# Reading a nanobody interface on a DUF2177 family protein

The surface this binder covers is formed by two stretches of a DUF2177 family protein from Burkholderiales. Each is part helix and part loop, and both mix arginines with prolines and other hydrophobic residues. The binder is a nanobody of 115 residues. All structures and binding effects described here are computed, and none has been measured.

Target sequence: MLAAWGVALLITGVLDAWWLGSMARQFYRRALAPWMAEPVRWQPAALFYLGYPLALVLLALTPWPEDGTTAAWRSALAGLMAYGTYDLTNLATVRGWPRRLAPVDMAWGTVASAAAGWGAWMVMT

Starting nanobody: QVQLQESGGGLVQAGGSLRLSCAASGSVSDYYMMTWYRQAPGKQREWVATMDVYDQPNYASSVEGRFTLSRDNAKNTVYLQMNSLKPEDTAVYYCNLYRLGVDYWGQGTQVTVSS

Predicted starting complex, target first:
């Protein structure tokens, strides 16, 4: 449990660093500019960064998958649900919310979660 | 410090057209939303249209197909082209700029549509 969480945390950390060190950072700054905190509140961000990989392991890798395809698929679904909740509920309710944010962010969340869950499964198996 | 100046309002016959302008001046250095609202006498202020941070317009159903947003970034100006005007479009039209959690409002411009 703790080791799987640690591996998932490392993978999401590396993927997020790569994603937000690329052109994606500018995409999100533009998309969220009307509402962006300056500076970003690090305490909620840290809580999410630590908590999301734990939830992914608990929801997608419990019970422990028999193969990597199951680990990836369950983790992808968890990512889609989590990111879809944020992106789609805001798109539905917040006036002026950018229409292009949801597909880009949900695709990222799905792929990143699949990679994290699969990677944690691979290392711990 | 952003200041907004609406212009282009006036009196027009039903079926006519007007183009409203909202010119932004001051420290406009980041991405923002521009929104048009309108308020008729004795009524609550009504959302009309929003130009999002990617310059994609969204319209209220009451004006969809008749009103068109556009932006001139060189002049920091957003235009609202109002076609096929109806008497129920009569209101004071306000522009709003929303940036970094702060709303900026213009003074409003009167649009009157006679039957």
């Amino acid at each position: 449990m703790l080791a799987a969480w640690g591996v998932a945390l490392l993978i999401t950390g590396v993927l997020d660093a790569w994603w937000l060190g690329s052109m994606a950072r500018q995409f999100y700054r533009r998309a969220l500019a009307p509402w962006m905190a300056e500076p970003v509140r690090w305490q909620p961000a840290a809580l999410f960064y630590l908590g999301y990989p734990l939830a992914l392991v608990l929801l997608a890798l419990t019970p422990w998958p028999e193969d990597g395809t199951t680990a990836a698929w369950r983790s992808a679904l968890a990512g889609l649900m989590a990111y879809g909740t944020y992106d789609l509920t805001n798109l539905a309710t917040v006036r002026g919310w950018p229409r292009r944010l949801a597909p880009v962010d949900m695709a990222w969340g799905t792929v990143a979660s699949a990679a994290a869950g699969w990677g944690a499964w691979m290392v711990m198996t | 410090q952003v200041q907004l100046q609406e212009s282009g309002g006036g009196l027009v016959q039903a079926g006519g057209s007007l183009r409203l302008s909202c010119a932004a001046s001051g420290s406009v250095s980041d991405y923002y939303m521009m929104t048009w609202y309108r308020q008729a006498p004795g009524k609550q202020r009504e959302w009309v249209a929003t130009m999002d941070v990617y310059d994609q317009p969204n319209y209220a159903s009451s004006v969809e197909g008749r009103f068109t947003l556009s932006r001139d970034n060189a002049k920091n100006t957003v235009y609202l082209q109002m076609n096929s005007l109806k008497p129920e479009d009569t209101a004071v039209y306000y522009c709003n700029l929303y940036r970094l959690g702060v709303d900026y409002w213009g003074q409003g411009t009167q649009v009157t549509v006679s039957s």

Numbering runs sequentially along each chain, without an antibody numbering scheme. Substitutions are always in the binder, and each mutant is built from and compared with the template, the best design so far.

## CDR2 and CDR3 against the helices and loops

Introduced together, Y to H at position 54, Y to E at 98 and L to F at 100 are a predicted setback for binding. In the template, binder Y54 lies against target F27, R30, A31, P98 and R100, while binder Y98 rests on target P34 and W35. The mutant cannot be placed reliably, so lost hydrophobic packing is only a plausible cause.

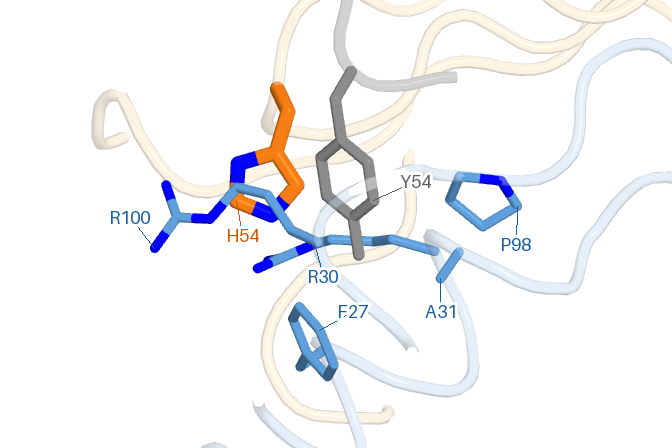
Y to H at position 54 beside target F27, R30, A31, P98 and R100, with the old side chain gray, the new one orange and target residues blue. Here and below, any dashes link polar atoms that lie close in one sampled model; the text goes by what most predictions agree on, which may be fewer bonds.

The next mutant has Q to W at position 56 and P to W at 57. Predicted call: reduced binding. Binder Q56 only grazes target R99 and R100, and the backbone of binder P57 hydrogen-bonds to target R99. No trustworthy pose emerges, and two bulky rings may suit this charged patch poorly.

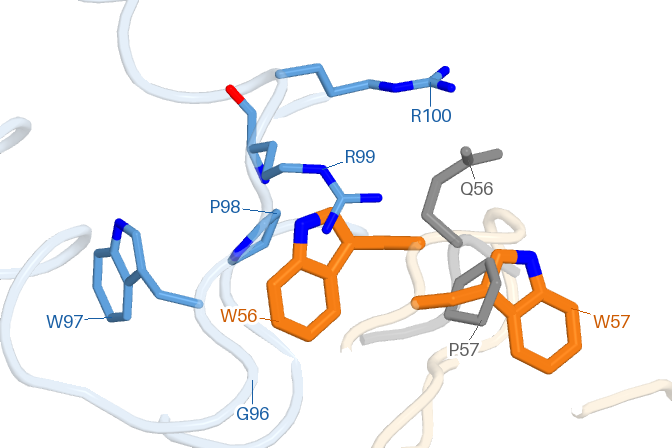
Q to W at 56 and P to W at 57, overlaid on the template's pose near target P98, R99 and R100.

If Q to D at position 56 is applied alone, binding is expected to go up. Where glutamine hardly reaches, aspartate forms a salt bridge with target R100. That charge pairing apparently outweighs the loss of binder M33's contact with target P34. This mutant becomes the template.

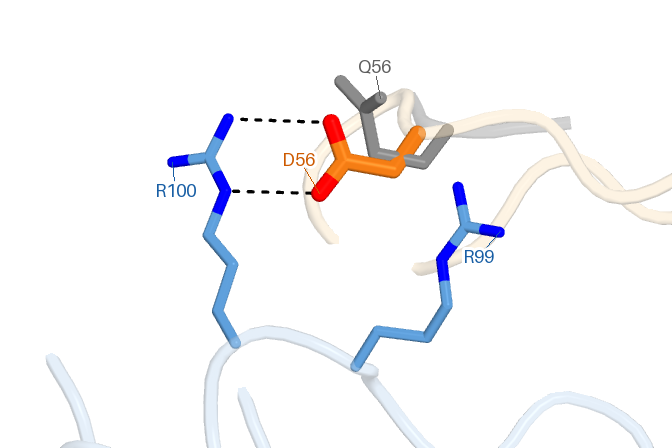
Q to D at position 56 beside target R99 and R100.

With Y to S at position 54, L to M at 100 and G to S at 101, the modelled complex weakens greatly and has no dependable pose. Serine cannot cover the surface that tyrosine does, and replacing binder G101 might disturb its backbone hydrogen bond to target P34. The effects cannot be separated.

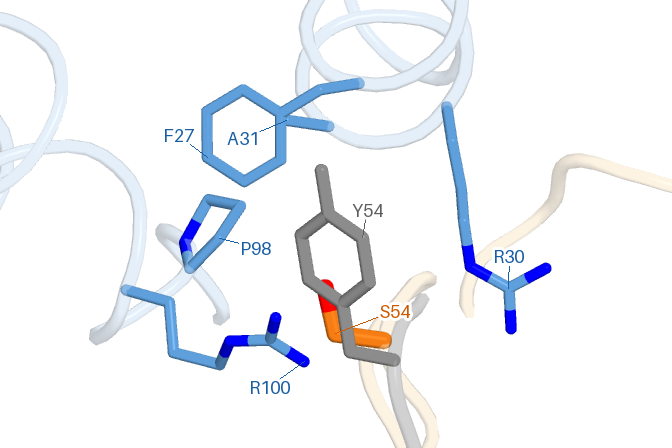
Y to S at position 54 with target F27, R30, A31, P98 and R100.

Computed against the template, V to T at position 53 is flat for binding. Threonine keeps valine's packing on target R30 and P34, gives up A31 and adds a hydrogen bond to the R30 backbone. Binder T50 gains contact with target G96, but binder Y54 loses its hydrogen bonds and its contact with target P98. These shifts seem to cancel, and the template stays.

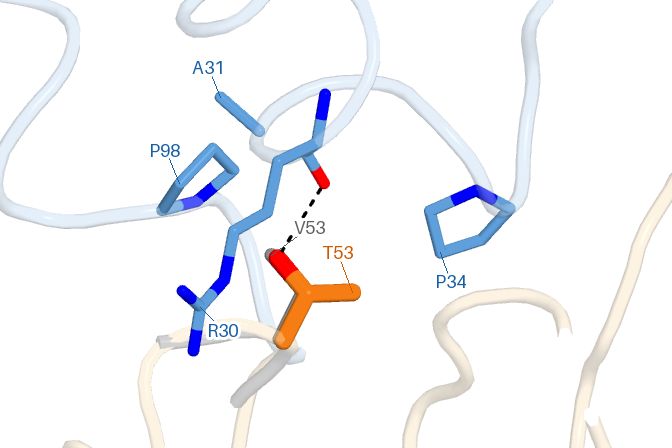
V to T at position 53 near target R30, A31, P34 and P98.

Relative to the template, Y to R at position 54 with Y to E at 98 is predicted to bind far worse. The pose is uncertain, but both substitutions put charge where a ring was packed, and the new arginine would probably face target R30 and R100.

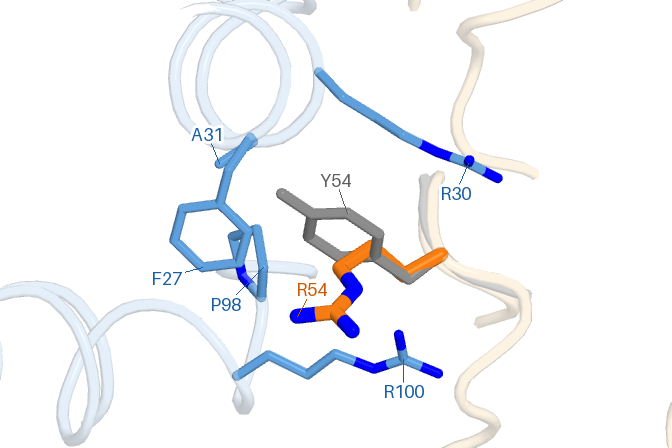
Y to R at position 54, overlaid on the template's pose among target F27, R30, A31, P98 and R100.

Introduced alone, V to Y at position 53 is a large predicted setback. Valine nestles against target R30, A31 and P34, whereas the tyrosine mutant finds no convincing placement. Since threonine is tolerated, size is the likely problem.

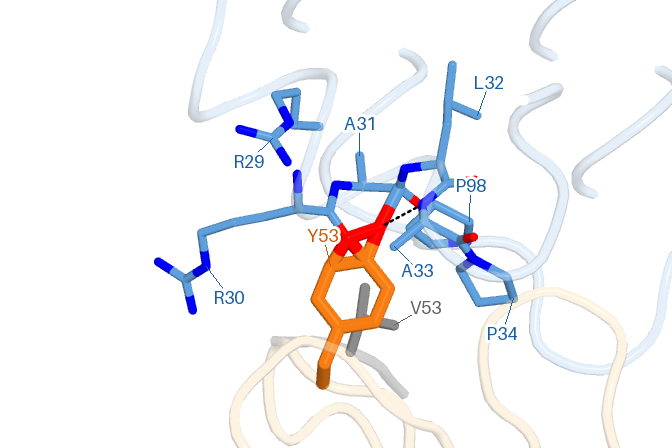
V to Y at position 53 beside target R29 through P34, and P98.

Next come Y to F at position 54 and L to R at 100. The prediction is enhanced binding. Phenylalanine keeps tyrosine's packing without the hydrogen bonds to the target F27 and A31 backbones, so the hydroxyl looks dispensable. Binder R100 forms a salt bridge with target E38, where leucine only brushes target A33 and P34. Either substitution may contribute, and both enter the template.

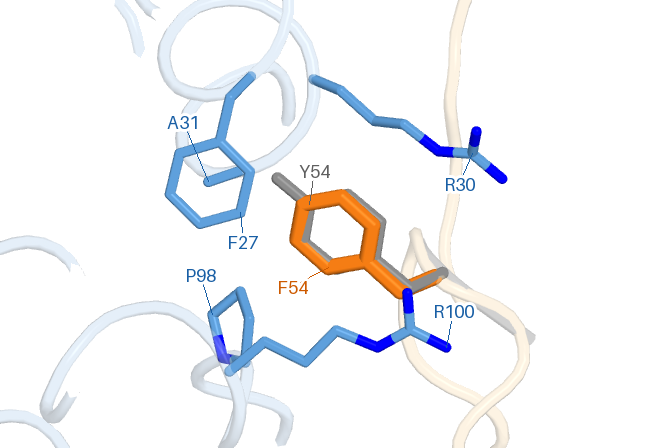
Y to F at position 54 among target F27, R30, A31, P98 and R100.

If R to Q is applied at position 99, predicted binding stays flat. Neither side chain makes lasting contact with the target, which probably explains the indifference. The template keeps its arginine.

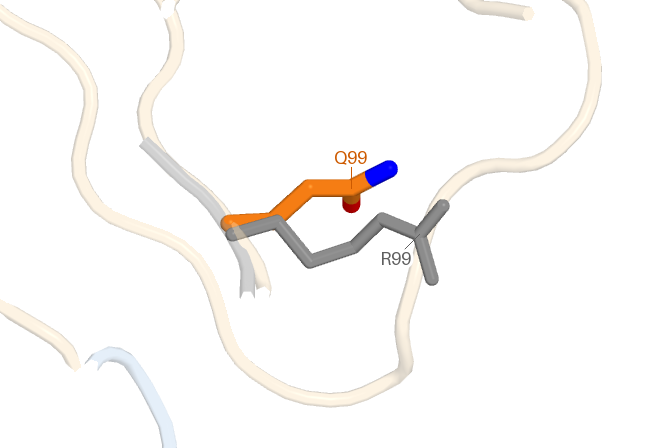
R to Q at position 99, with no target residue close enough to draw.

With F to L at position 54 and Y to H at 98, the modelled complex weakens sharply. Leucine touches the same target residues as phenylalanine, and binder D55 even gains a salt bridge to target R30. However, binder H98 loses target W35, and binder P57 loses its hydrogen bond to target R99. These losses may matter, though the contacts hardly explain so large a drop.

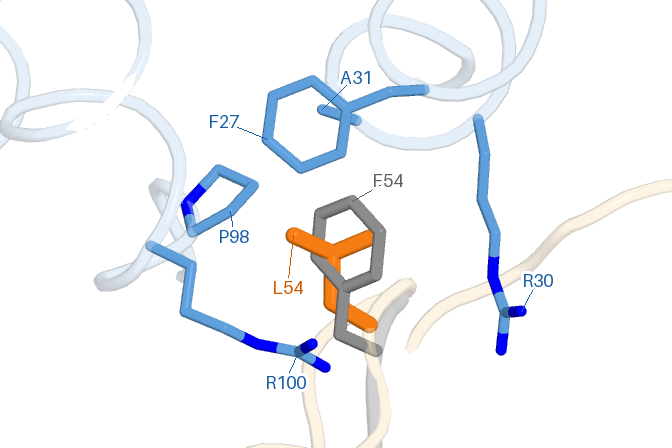
F to L at position 54 with target F27, R30, A31, P98 and R100.

Computed against the template, F to W at position 54, D to E at 55 and Y to H at 98 are together negative for binding. Tryptophan retains phenylalanine's partners, while glutamate gives up a faint contact with target R30. Histidine hydrogen-bonds to the target P34 backbone but again misses W35, a possible shared weakness of these two mutants.

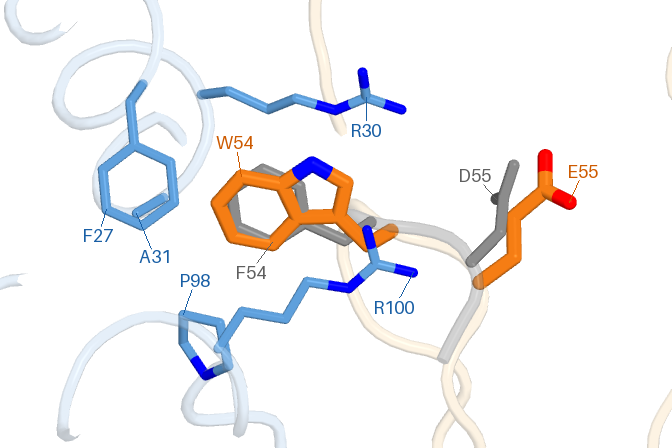
F to W at 54 and D to E at 55 near target F27, R30, A31, P98 and R100.

## CDR1 and the loops beside it

Relative to the template, Y to S at position 31, M to Q at 33 and V to D at 53 give much weaker predicted binding. The original residues cover target R30 and A33, W35 and G96, and R30, A31 and P34, respectively. No reliable pose remains, perhaps because all three packing side chains become more polar at once.

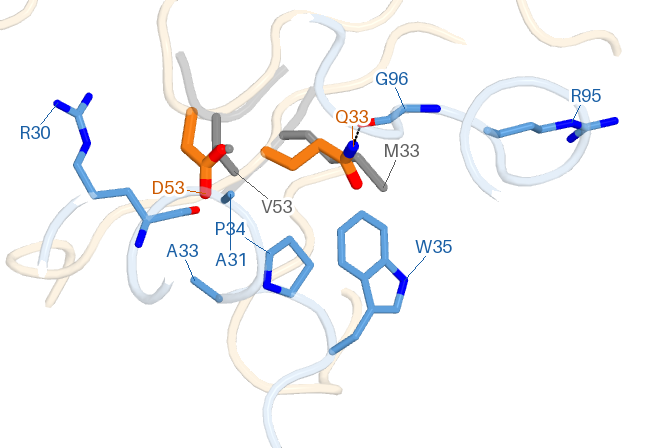
V to D at 53 and M to Q at 33 near target R30, A31, P34, W35 and G96.

Introduced by itself, M to R at position 33 is a predicted setback. Arginine keeps contact with target G96 and hydrogen-bonds to the target R95 backbone, but leaves target W35. Binder Y31 also loses target A33. In this template, the new bond and added packing by binder T50 and D52 apparently fail to compensate.

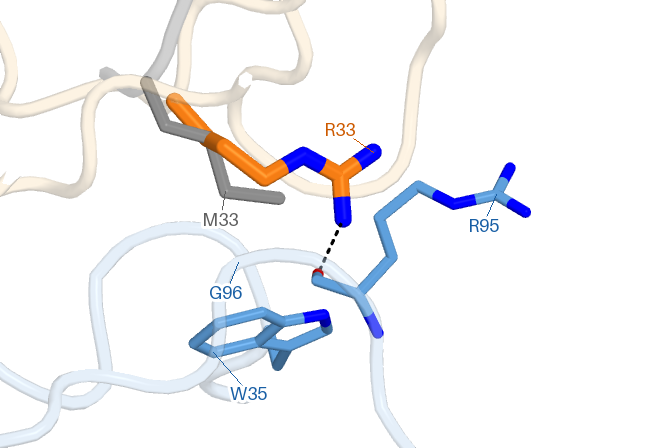
M to R at position 33 beside target W35, R95 and G96.

Another mutant pairs N to H at position 58 with Y to F at 98. Predicted call: little effect on binding. Histidine still touches target R99 without asparagine's hydrogen bond, and phenylalanine still covers target P34 and W35. Neither that bond nor the tyrosine hydroxyl seems essential, and the template is unchanged.

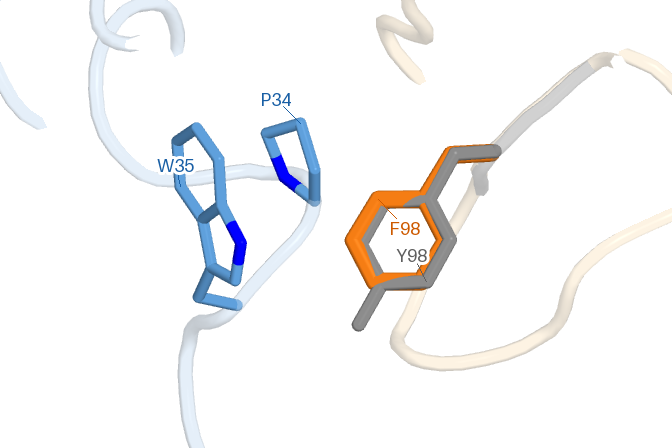
Y to F at position 98 against target P34 and W35.

If M to T at position 33 and F to Q at 54 are applied, binding is expected to fall steeply. The mutant has no credible pose. A shorter side chain may fail to reach target W35, and an amide is probably a poor replacement for the ring against target F27 and P98.

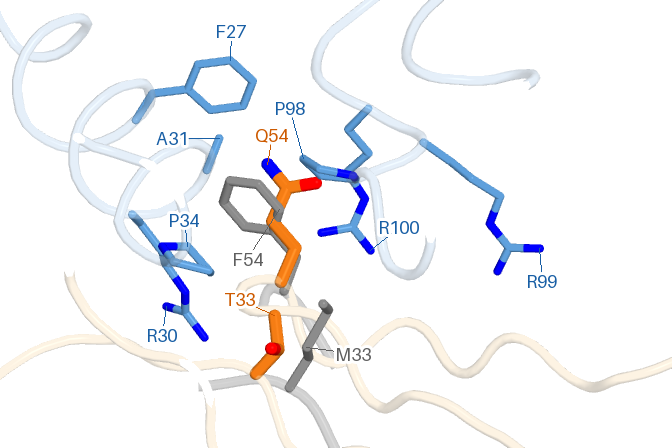
F to Q at 54 and M to T at 33 near target F27, R30, P34, P98 and R100.

## Around target R30 and P34

With V to P at position 53, N to D at 58 and Y to L at 98, the modelled complex strengthens. Proline keeps the contacts with target R30 and P34, leucine covers target P34 and W35, and aspartate loses asparagine's hydrogen bond to target R99. Elsewhere, binder M33 regains target P34, binder D52 meets target P98, and binder R100 forms a backbone hydrogen bond with target A33, which binder Y31 leaves. The loops may seat better, but no single substitution can be credited. All three enter the template.

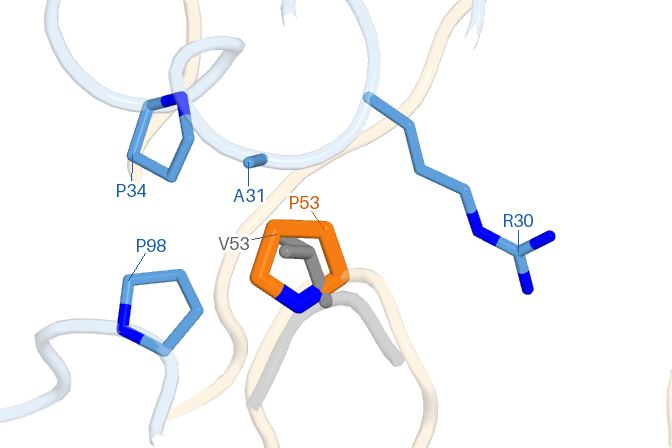
V to P at position 53 near target R30, A31, P34 and P98.

Computed against this template, M to R at position 33 with V to T at 102 is flat for binding and is not kept. Arginine again trades target W35 for the R95 backbone, this time touching target P34 too, while position 102 makes no lasting contact. The earlier cost of arginine may therefore depend on its surroundings.

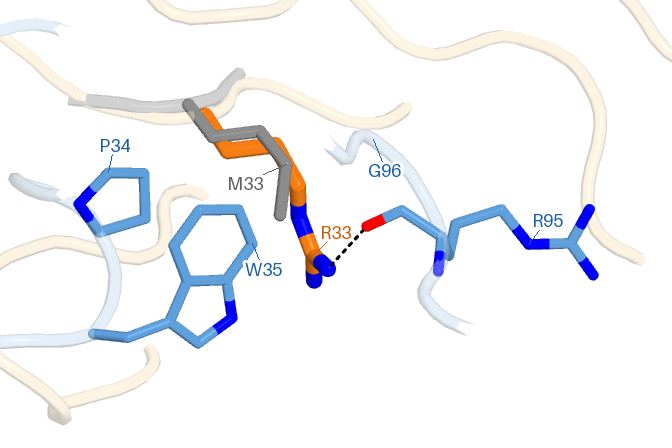
M to R at position 33 with target P34, W35, R95 and G96.

Relative to the template, D to L at position 30 with Y to K at 32 is predicted to bind worse. Leucine removes a salt bridge with target R29, and lysine loses tyrosine's light contact with target A33 and P34. The missing charge pair is the likelier cause, though it is not tested alone.

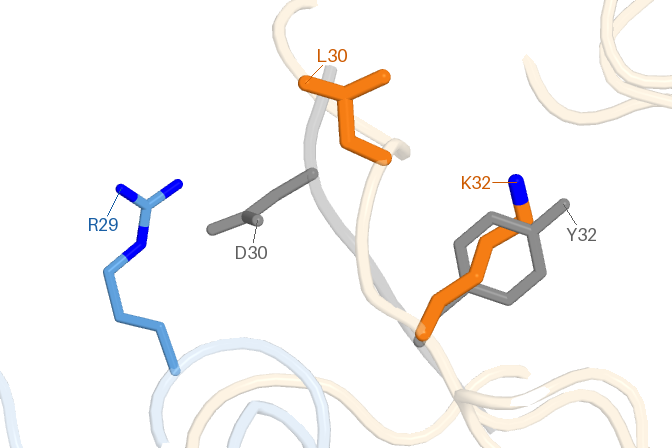
Y to K at 32 and D to L at 30, with target R29.

## The whole interface

The best design carries P53, F54, D56, D58, L98 and R100 in place of the starting residues. It is predicted to bind far better than the start, with a confidently modelled interface.

Final nanobody: QVQLQESGGGLVQAGGSLRLSCAASGSVSDYYMMTWYRQAPGKQREWVATMDPFDDPDYASSVEGRFTLSRDNAKNTVYLQMNSLKPEDTAVYYCNLLRRGVDYWGQGTQVTVSS

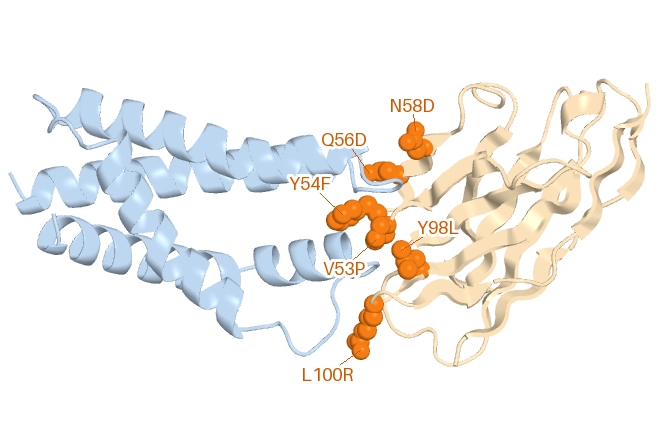
The final complex, with the target pale blue, the binder pale orange and side chains that differ from the start as orange spheres.

The predictions favor a hydrophobic center bordered by acidic residues. Binder F54 lies among target F27, R30, A31, P98 and R100, and position 53 needs a compact side chain against target R30 and P34. Binder M33 and a hydrophobic residue at 98 (L, F or Y) cover target P34 and W35, while binder Y31 and W47 rest on target R30 and R95. At the edges, binder D30 pairs with target R29, and binder D56, the one gain isolated by a single substitution, pairs with target R100.

Backbone hydrogen bonds from binder P57 to target R99, and from binder R100 and G101 to target A33 and P34, complete the interface. The salt bridge to target E38 is not among the final contacts.

The predictions argue against a large ring at 53 and find no benefit in arginine at 33. With less certainty, because the substitutions come in groups, they also disfavor anything tried at 54 other than F or Y, H or E at 98, tryptophans at 56 and 57, and removing the acid at 30.